Minibinder variants against an AbiEi antitoxin

The target is the AbiEi antitoxin, a transcriptional regulator of a type IV toxin-antitoxin system, from unclassified Elusimicrobiota.

Target sequence: MSKNRTASEKLFEIAESQQGYFTYKQALSAGYYRDAAHFHAKSGEWLRVKRGIYRLARFPVSERPDLVLWSLWSTDRGGEVQGVYSYQTALAFYEVTDANPAKLHMTVPLKFRKFHSPPKGIVLHRAELKESEIRKQQGYCVTTPLKTLQDMFSAQLMDANEIKLAAKQAVRLGIMTPTEADTVSSLKND

Starting binder sequence: MEKEYKRFLELRKLLGDSDDDKIMSEAAELFRKLRKNGVIPEEIMKKYDLGDFEDVIEEQEAEQ

Here is the predicted structure of the unmutated complex.
């Protein structure tokens, strides 16, 4: 006889894909009852890290838990993560410049809404991204190196010389092809 | 209910940076009162995605 996965097994799979983090909605989708958060938070099995977002207490703490946390914050009512790290945050992620932003830069769809004001530590950019412009990580997404440099140039946050240097570094690091570097190095302001 | 509506909108902004359960509880009580009395326009419900807030209220209550 095959055995159905338990709610805890389904939740572990979700949390494992997200470095130990999960949302209340994800726990419900795994089969937990509505009052599970009270019970498991009280027992210490679930650590509440933000309203509606938990971490399995026994899961190792990741190097960049903030990236997972704020990606899960960008979840819509359907339970789908909407945010993609971009701009200065993506530059720092790829290490193609010496960028070290004080805030997390995240691109969300034009229709993205939350009931509250955006947190002060988040800079939202509104655009529709193509799947080819998104690189998946474990528990969050980042714009591709090419898209990141295009965004920085279009926003006039990097000039043509800075773009050429970053593209050259990206080729050295093996995260951008020479063809992609040529594409972004030929960008011009009209 | 004008005072309650203005206070609710203020708390909505504060919840962007705060996980304080007392702020959340006050906002939830005001939201229920305002909704029961039909004070919140439908366009405001959509503009701020207050359906998202209804979900958050249910989550908060389940944690208690």
């Amino acid at each position: 006889m095959s055995k159905n996965r338990t709610a805890s097994e389904k939740l572990f799979e979700i949390a494992e894909s997200q470095q130990g983090y999960f949302t209340y909605k994800q726990a419900l989708s795994a089969g937990y009852y509505r009052d599970a958060a009270h019970f498991h938070a009280k027992s210490g099995e679930w650590l509440r890290v933000k309203r509606g977002i938990y971490r399995l207490a026994r899961f190792p703490v990741s190097e960049r838990p903030d990236l997972v946390l704020w990606s899960l914050w960008s979840t819509d009512r359907g339970g789908e993560v909407q945010g993609v790290y971009s701009y200065q945050t993506a530059l720092a992620f790829y290490e193609v410049t010496d960028a070290n932003p004080a805030k997390l830069h995240m691109t969300v769809p034009l229709k993205f809404r939350k009931f509250h004001s955006p947190p002060k530590g988040i800079v939202l950019h509104r655009a529709e991204l193509k799947e080819s412009e998104i690189r998946k990580q474990q528990g969050y997404c980042v714009t591709t190196p090419l898209k990141t440099l295009q965004d920085m140039f279009s926003a006039q946050l990097m000039d043509a010389n800075e773009i050429k240097l970053a593209a050259k570094q990206a080729v050295r690091l093996g995260i951008m092809t020479p063809t992609e570097a040529d594409t972004v190095s030929s960008l011009k302001n009209d | 209910m004008e005072k309650e509506y203005k206070r609710f909108l203020e708390l909505r902004k504060l919840l962007g940076d705060s996980d304080d359960d007392k702020i959340m509880s006050e906002a939830a009580e005001l939201f229920r009162k305002l909704r029961k009395n039909g004070v919140i326009p439908e366009e405001i419900m959509k503009k701020y995605d207050l359906g998202d807030f209804e979900d958050v209220i249910e989550e908060q209550e389940a944690e208690q």

All structures and binding outcomes here are predictions from a computer model of the interface, not measurements.

1. Q: What affinity change is expected from Lys13Ser and Gly16Tyr in the starting binder? A: A large predicted decrease. Beforehand, Lys13 only grazes target Ser117, and Gly16 lies lightly against target His116, Ser117 and Pro119. The variant cannot be placed reliably on the target. Tyrosine may be too bulky so near this loop, although either substitution could be responsible.

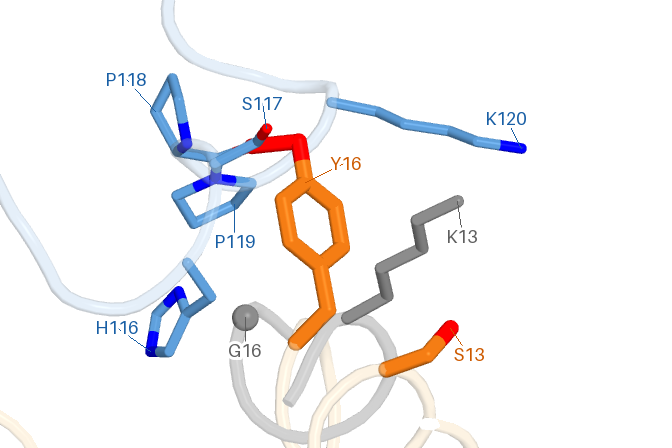
Gly16Tyr and Lys13Ser beside target His116, Ser117 and Pro119, with old side chains gray, new ones orange and target residues blue. Throughout, dashed lines are the polar contacts of just the one model drawn; the text follows the consensus of the predictions, so the two can differ.

2. Q: Would adding Asp49Asn and Glu63Gln improve the binder? A: Yes, an improvement is predicted, and this design becomes the running best. Asn49 still rests against target Arg113 and adds a hydrogen bond to its backbone, plausibly because an amide can donate one where aspartate cannot. Gln63 keeps hydrogen bonds to target His38 and Tyr54 but gives up the salt bridge to Arg48. A backbone hydrogen bond between binder Tyr48 and target Phe115 also disappears, so the pair seems to gain more than it trades away.

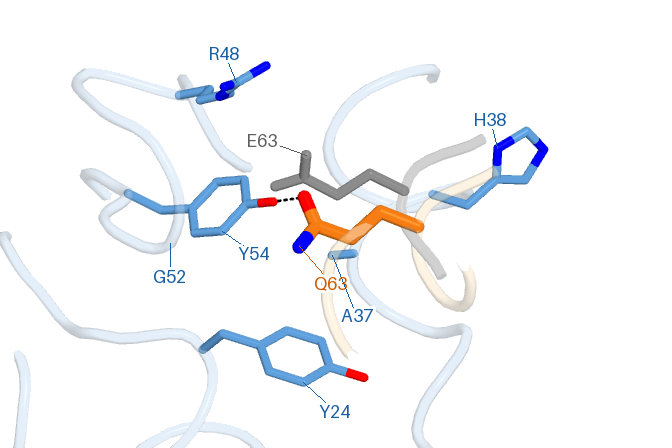
Glu63Gln with target His38, Arg48 and Tyr54.

3. Q: Should the Leu15Tyr and Asp19Trp variant bind worse than the running best? A: Yes, it is predicted to be far worse, with no dependable binding arrangement. Leu15 sits against target Phe115, while Asp19 forms salt bridges with target Lys50 and Arg51. Two large aromatic rings may crowd these sites, and tryptophan cannot replace the negative charge.

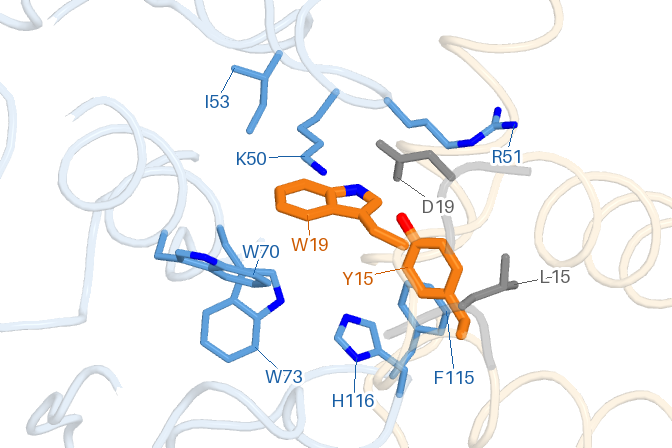
Asp19Trp and Leu15Tyr near target Lys50, Arg51 and Phe115.

4. Q: How is affinity expected to change with Gly16Ala and Gln63Glu? A: It is predicted to increase, and both substitutions carry forward. Ala16, in the binder's first helix, nestles against target His116, which glycine only brushes. The restored Glu63 regains its salt bridge to target Arg48 and leans on Tyr54, while binder Ala62 gains contacts with target Tyr24 and His38. A gap-filling methyl group and the recovered charge pair may both contribute.

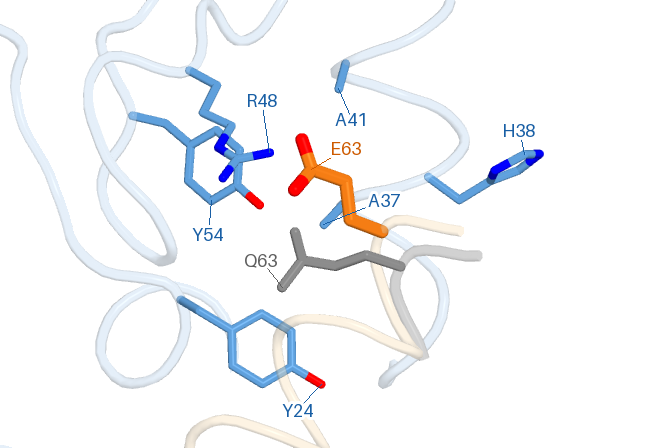
Gln63Glu with target His38, Arg48 and Tyr54.

5. Q: Would swapping the running best for its Ala16Thr variant help? A: No, a large setback is predicted. Threonine still touches target His116, but binder Asp17, Lys47 and Asp52 lose contacts with target Pro119, Arg113 and Lys114, respectively. Its branched side chain, also less suited to a helix, probably disturbs the close fit along this target loop.

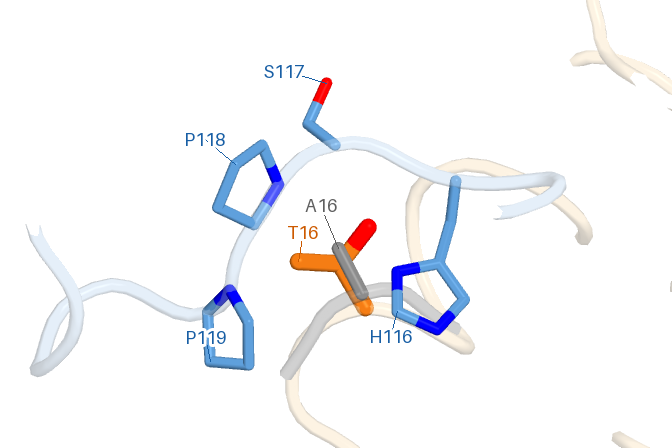
Ala16Thr beside target His116, Ser117 and Pro119.

6. Q: Should a design with Met24Asp and Gly51Leu bind less well than the running best? A: Yes, far less well in the model, which finds no convincing complex. Met24, in the second helix, lies against target Arg51, and the backbone of Gly51 hydrogen-bonds to target Arg77. Aspartate may be too short to replace methionine's packing despite its complementary charge, and leucine may obstruct the backbone's approach.

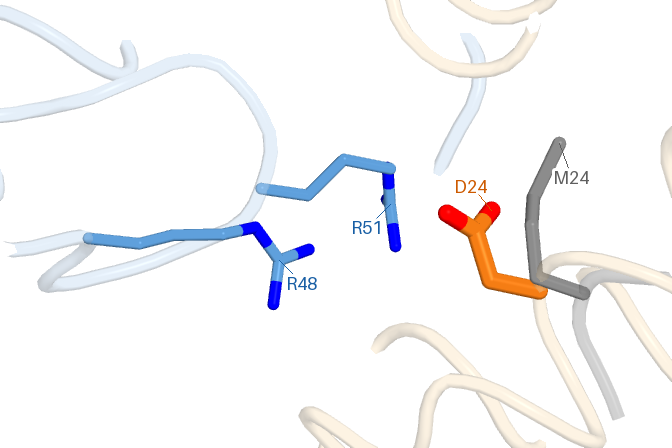
Met24Asp with target Arg48 and Arg51.

7. Q: What is the expected effect of Asp52Leu and Asp55His on affinity? A: A large predicted decrease, leaving the binder's placement uncertain. In the fourth helix, Asp52 touches target Arg77, Lys114 and Phe115 and hydrogen-bonds to the Phe115 backbone, while Asp55 forms salt bridges with target Lys25 and Arg77. Removing both carboxylates probably leaves this basic patch without suitable partners.

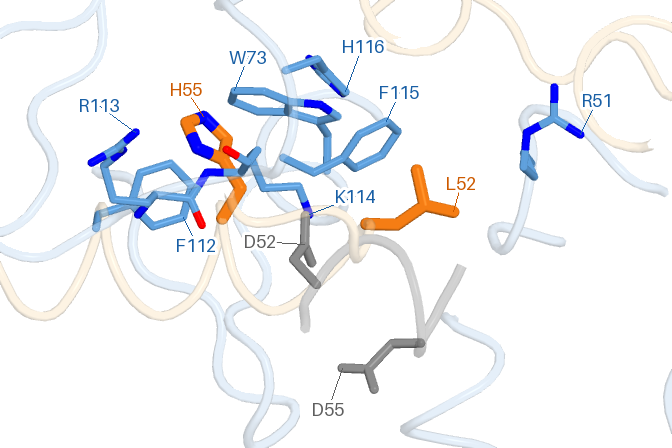
Asp52Leu and Asp55His, laid onto the earlier design's pose, near target Arg113, Lys114 and Phe115.

8. Q: Would Leu15Ala with Glu58Asp improve on the running best? A: No, the prediction is a large setback, and no trustworthy docking emerges. Leu15 contacts target Phe115, and Glu58 makes a salt bridge with target Arg34. Both substitutions keep the general chemistry but shorten the side chain, so lost reach is a plausible cause.

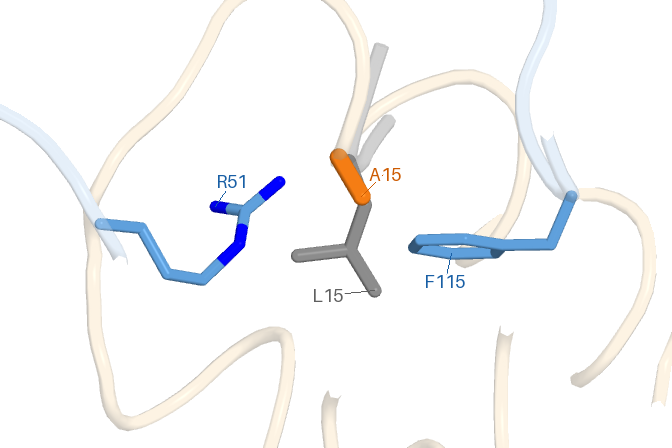
Leu15Ala with target Arg51 and Phe115.

9. Q: Should Phe53Tyr with Glu58Arg weaken binding relative to the running best? A: Yes, predicted binding is much weaker, and the variant has no reliable bound position. Tyrosine adds a polar hydroxyl where Phe53 meets target Phe115, and arginine puts a positive charge where Glu58 pairs with target Arg34. Either mismatch could account for the loss.

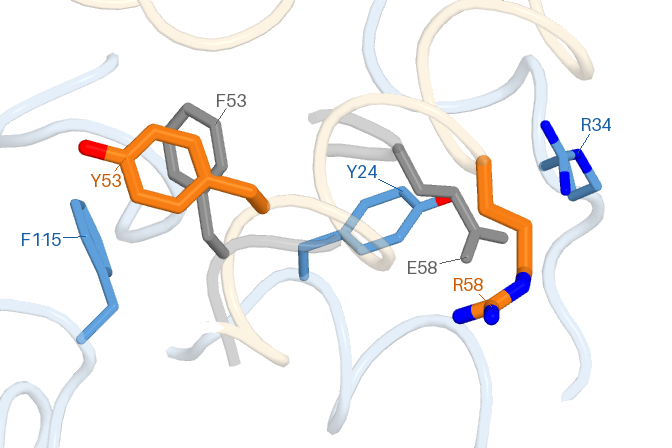
Phe53Tyr and Glu58Arg, laid onto the earlier design's pose, with target Tyr24, Arg34 and Phe115.

10. Q: What affinity change is expected for Asp17Glu with Asn49His? A: A steep computed drop, with no well-defined complex. Asp17 rests on target Pro119 and Lys120 and hydrogen-bonds to the Lys120 backbone, much as Asn49 does with target Arg113. Such bonds depend on precise geometry, which a longer acid or a ring may fail to reproduce.

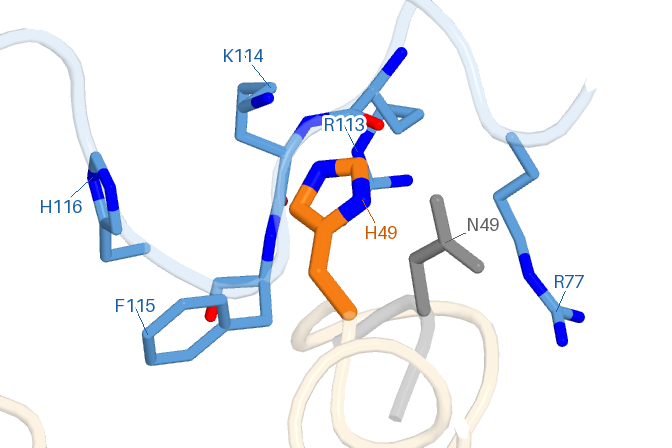
Asn49His, laid onto the earlier design's pose, near target Arg113, Lys114 and Phe115.

11. Q: Would the Glu59Ile variant improve on the running best? A: Yes, it is a predicted improvement and becomes the running best. Glu59, in the fourth helix, touches only target Tyr24, whereas isoleucine also reaches target Arg51 and Gly52. Binder Glu63 gains contact with that arginine and a hydrogen bond to the Gly52 backbone. A nonpolar side chain seems to fill this spot better, even on a largely basic surface.

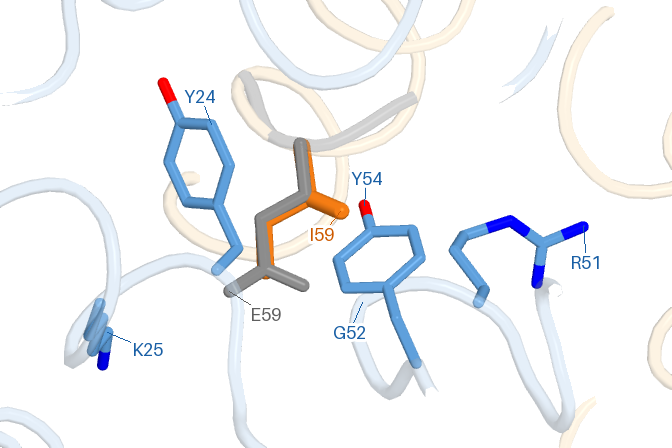
Glu59Ile with target Tyr24, Arg51 and Gly52.

12. Q: Should the Arg12Gln and Asp52Glu variant bind worse than the running best? A: Yes, far worse by prediction. Arg12 and Asp52 each touch target Phe115 and hydrogen-bond to its backbone, and neither replacement does so. Gln12 meets target His116 instead, Glu52 gains a salt bridge to target Lys114, and binder Leu15 also loses hold of Phe115. The new contacts apparently cannot make up for releasing that residue.

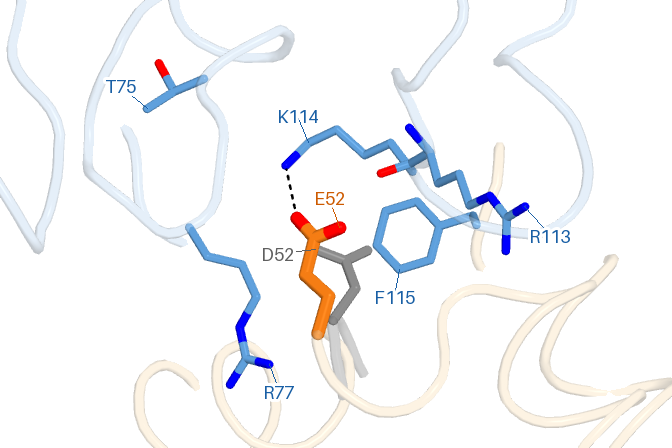
Asp52Glu with target Arg77, Lys114 and Phe115.

13. Q: How should affinity respond to Asp21Trp and Phe53Met? A: A large decrease is predicted. Asp21, in the second helix, forms salt bridges with target Arg48 and Arg51, while tryptophan makes no lasting contact. Met53 still touches target Phe115, so the lost charge is the more visible suspect, though this pair cannot separate the two effects.

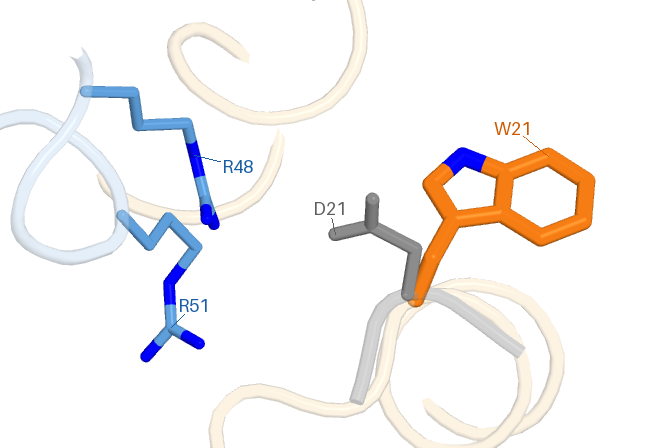
Asp21Trp with target Arg48 and Arg51.

14. Q: Would Asp21Trp alone improve the running best? A: No, it is a large predicted setback even with Phe53 retained. The salt bridges to target Arg48 and Arg51 vanish, and tryptophan again finds no stable partner. This substitution is enough to cause the loss, suggesting that these arginines favor an acid here.

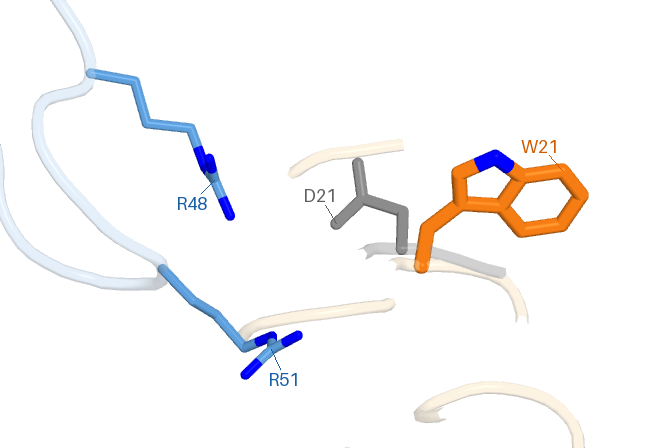
Asp21Trp beside target Arg48 and Arg51.

15. Q: Should Asp19Gln with Asp20Tyr bind less well than the running best? A: Yes, modelled binding is far poorer, and the binder cannot be positioned with confidence. Asp19, in the loop after the first helix, forms salt bridges with target Arg48 and Arg51 and touches Lys50, whereas Asp20 only skims Arg51. Neutralizing Asp19 is the likelier cause, although it is not tested alone.

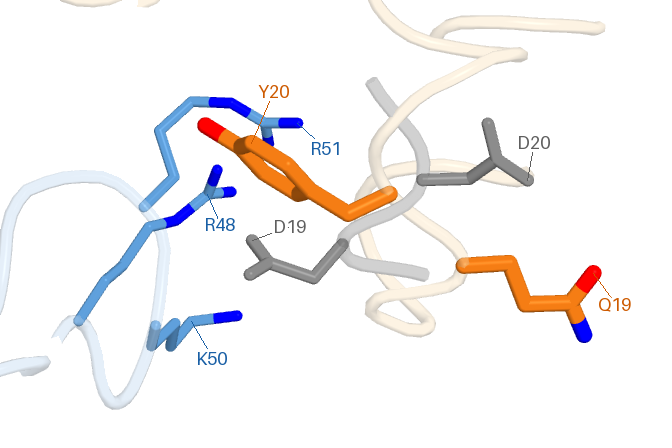
Asp19Gln and Asp20Tyr, laid onto the earlier design's pose, with target Arg48, Lys50 and Arg51.

The overall best is design 11, which carries Gly16Ala, Asp49Asn and Glu59Ile. It is predicted to bind far better than the start, with a confidently modelled interface.

Its sequence: MEKEYKRFLELRKLLADSDDDKIMSEAAELFRKLRKNGVIPEEIMKKYNLGDFEDVIEIQEAEQ

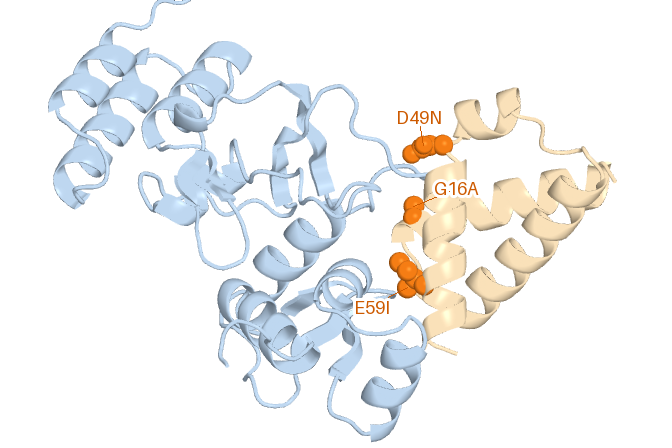
The whole final complex, with the target pale blue, the binder pale orange and the side chains that differ from the start as orange spheres.

The predictions favor a binder that surrounds target Phe115 with nonpolar Leu15, Phe53 and Val56 while Arg12 and Asp52 hydrogen-bond to its backbone. Along the same target loop, they favor a small alanine at binder position 16 and short hydrogen-bonding side chains, Asp17 and Asn49. The basic surface calls for acids: binder Asp19, Asp21 and Glu63 around target Arg48 and Arg51, and binder Asp55 by target Lys25 and Arg77. Binder position 59, against target Tyr24, does better with nonpolar isoleucine than with glutamate.

The clearest things to avoid in the binder are threonine at 16 and tryptophan in place of Asp21. The paired substitutions also caution, less specifically, against removing interface acids, putting bulky residues at 16 or 51, and changing the length of side chains that bond to the target's backbone.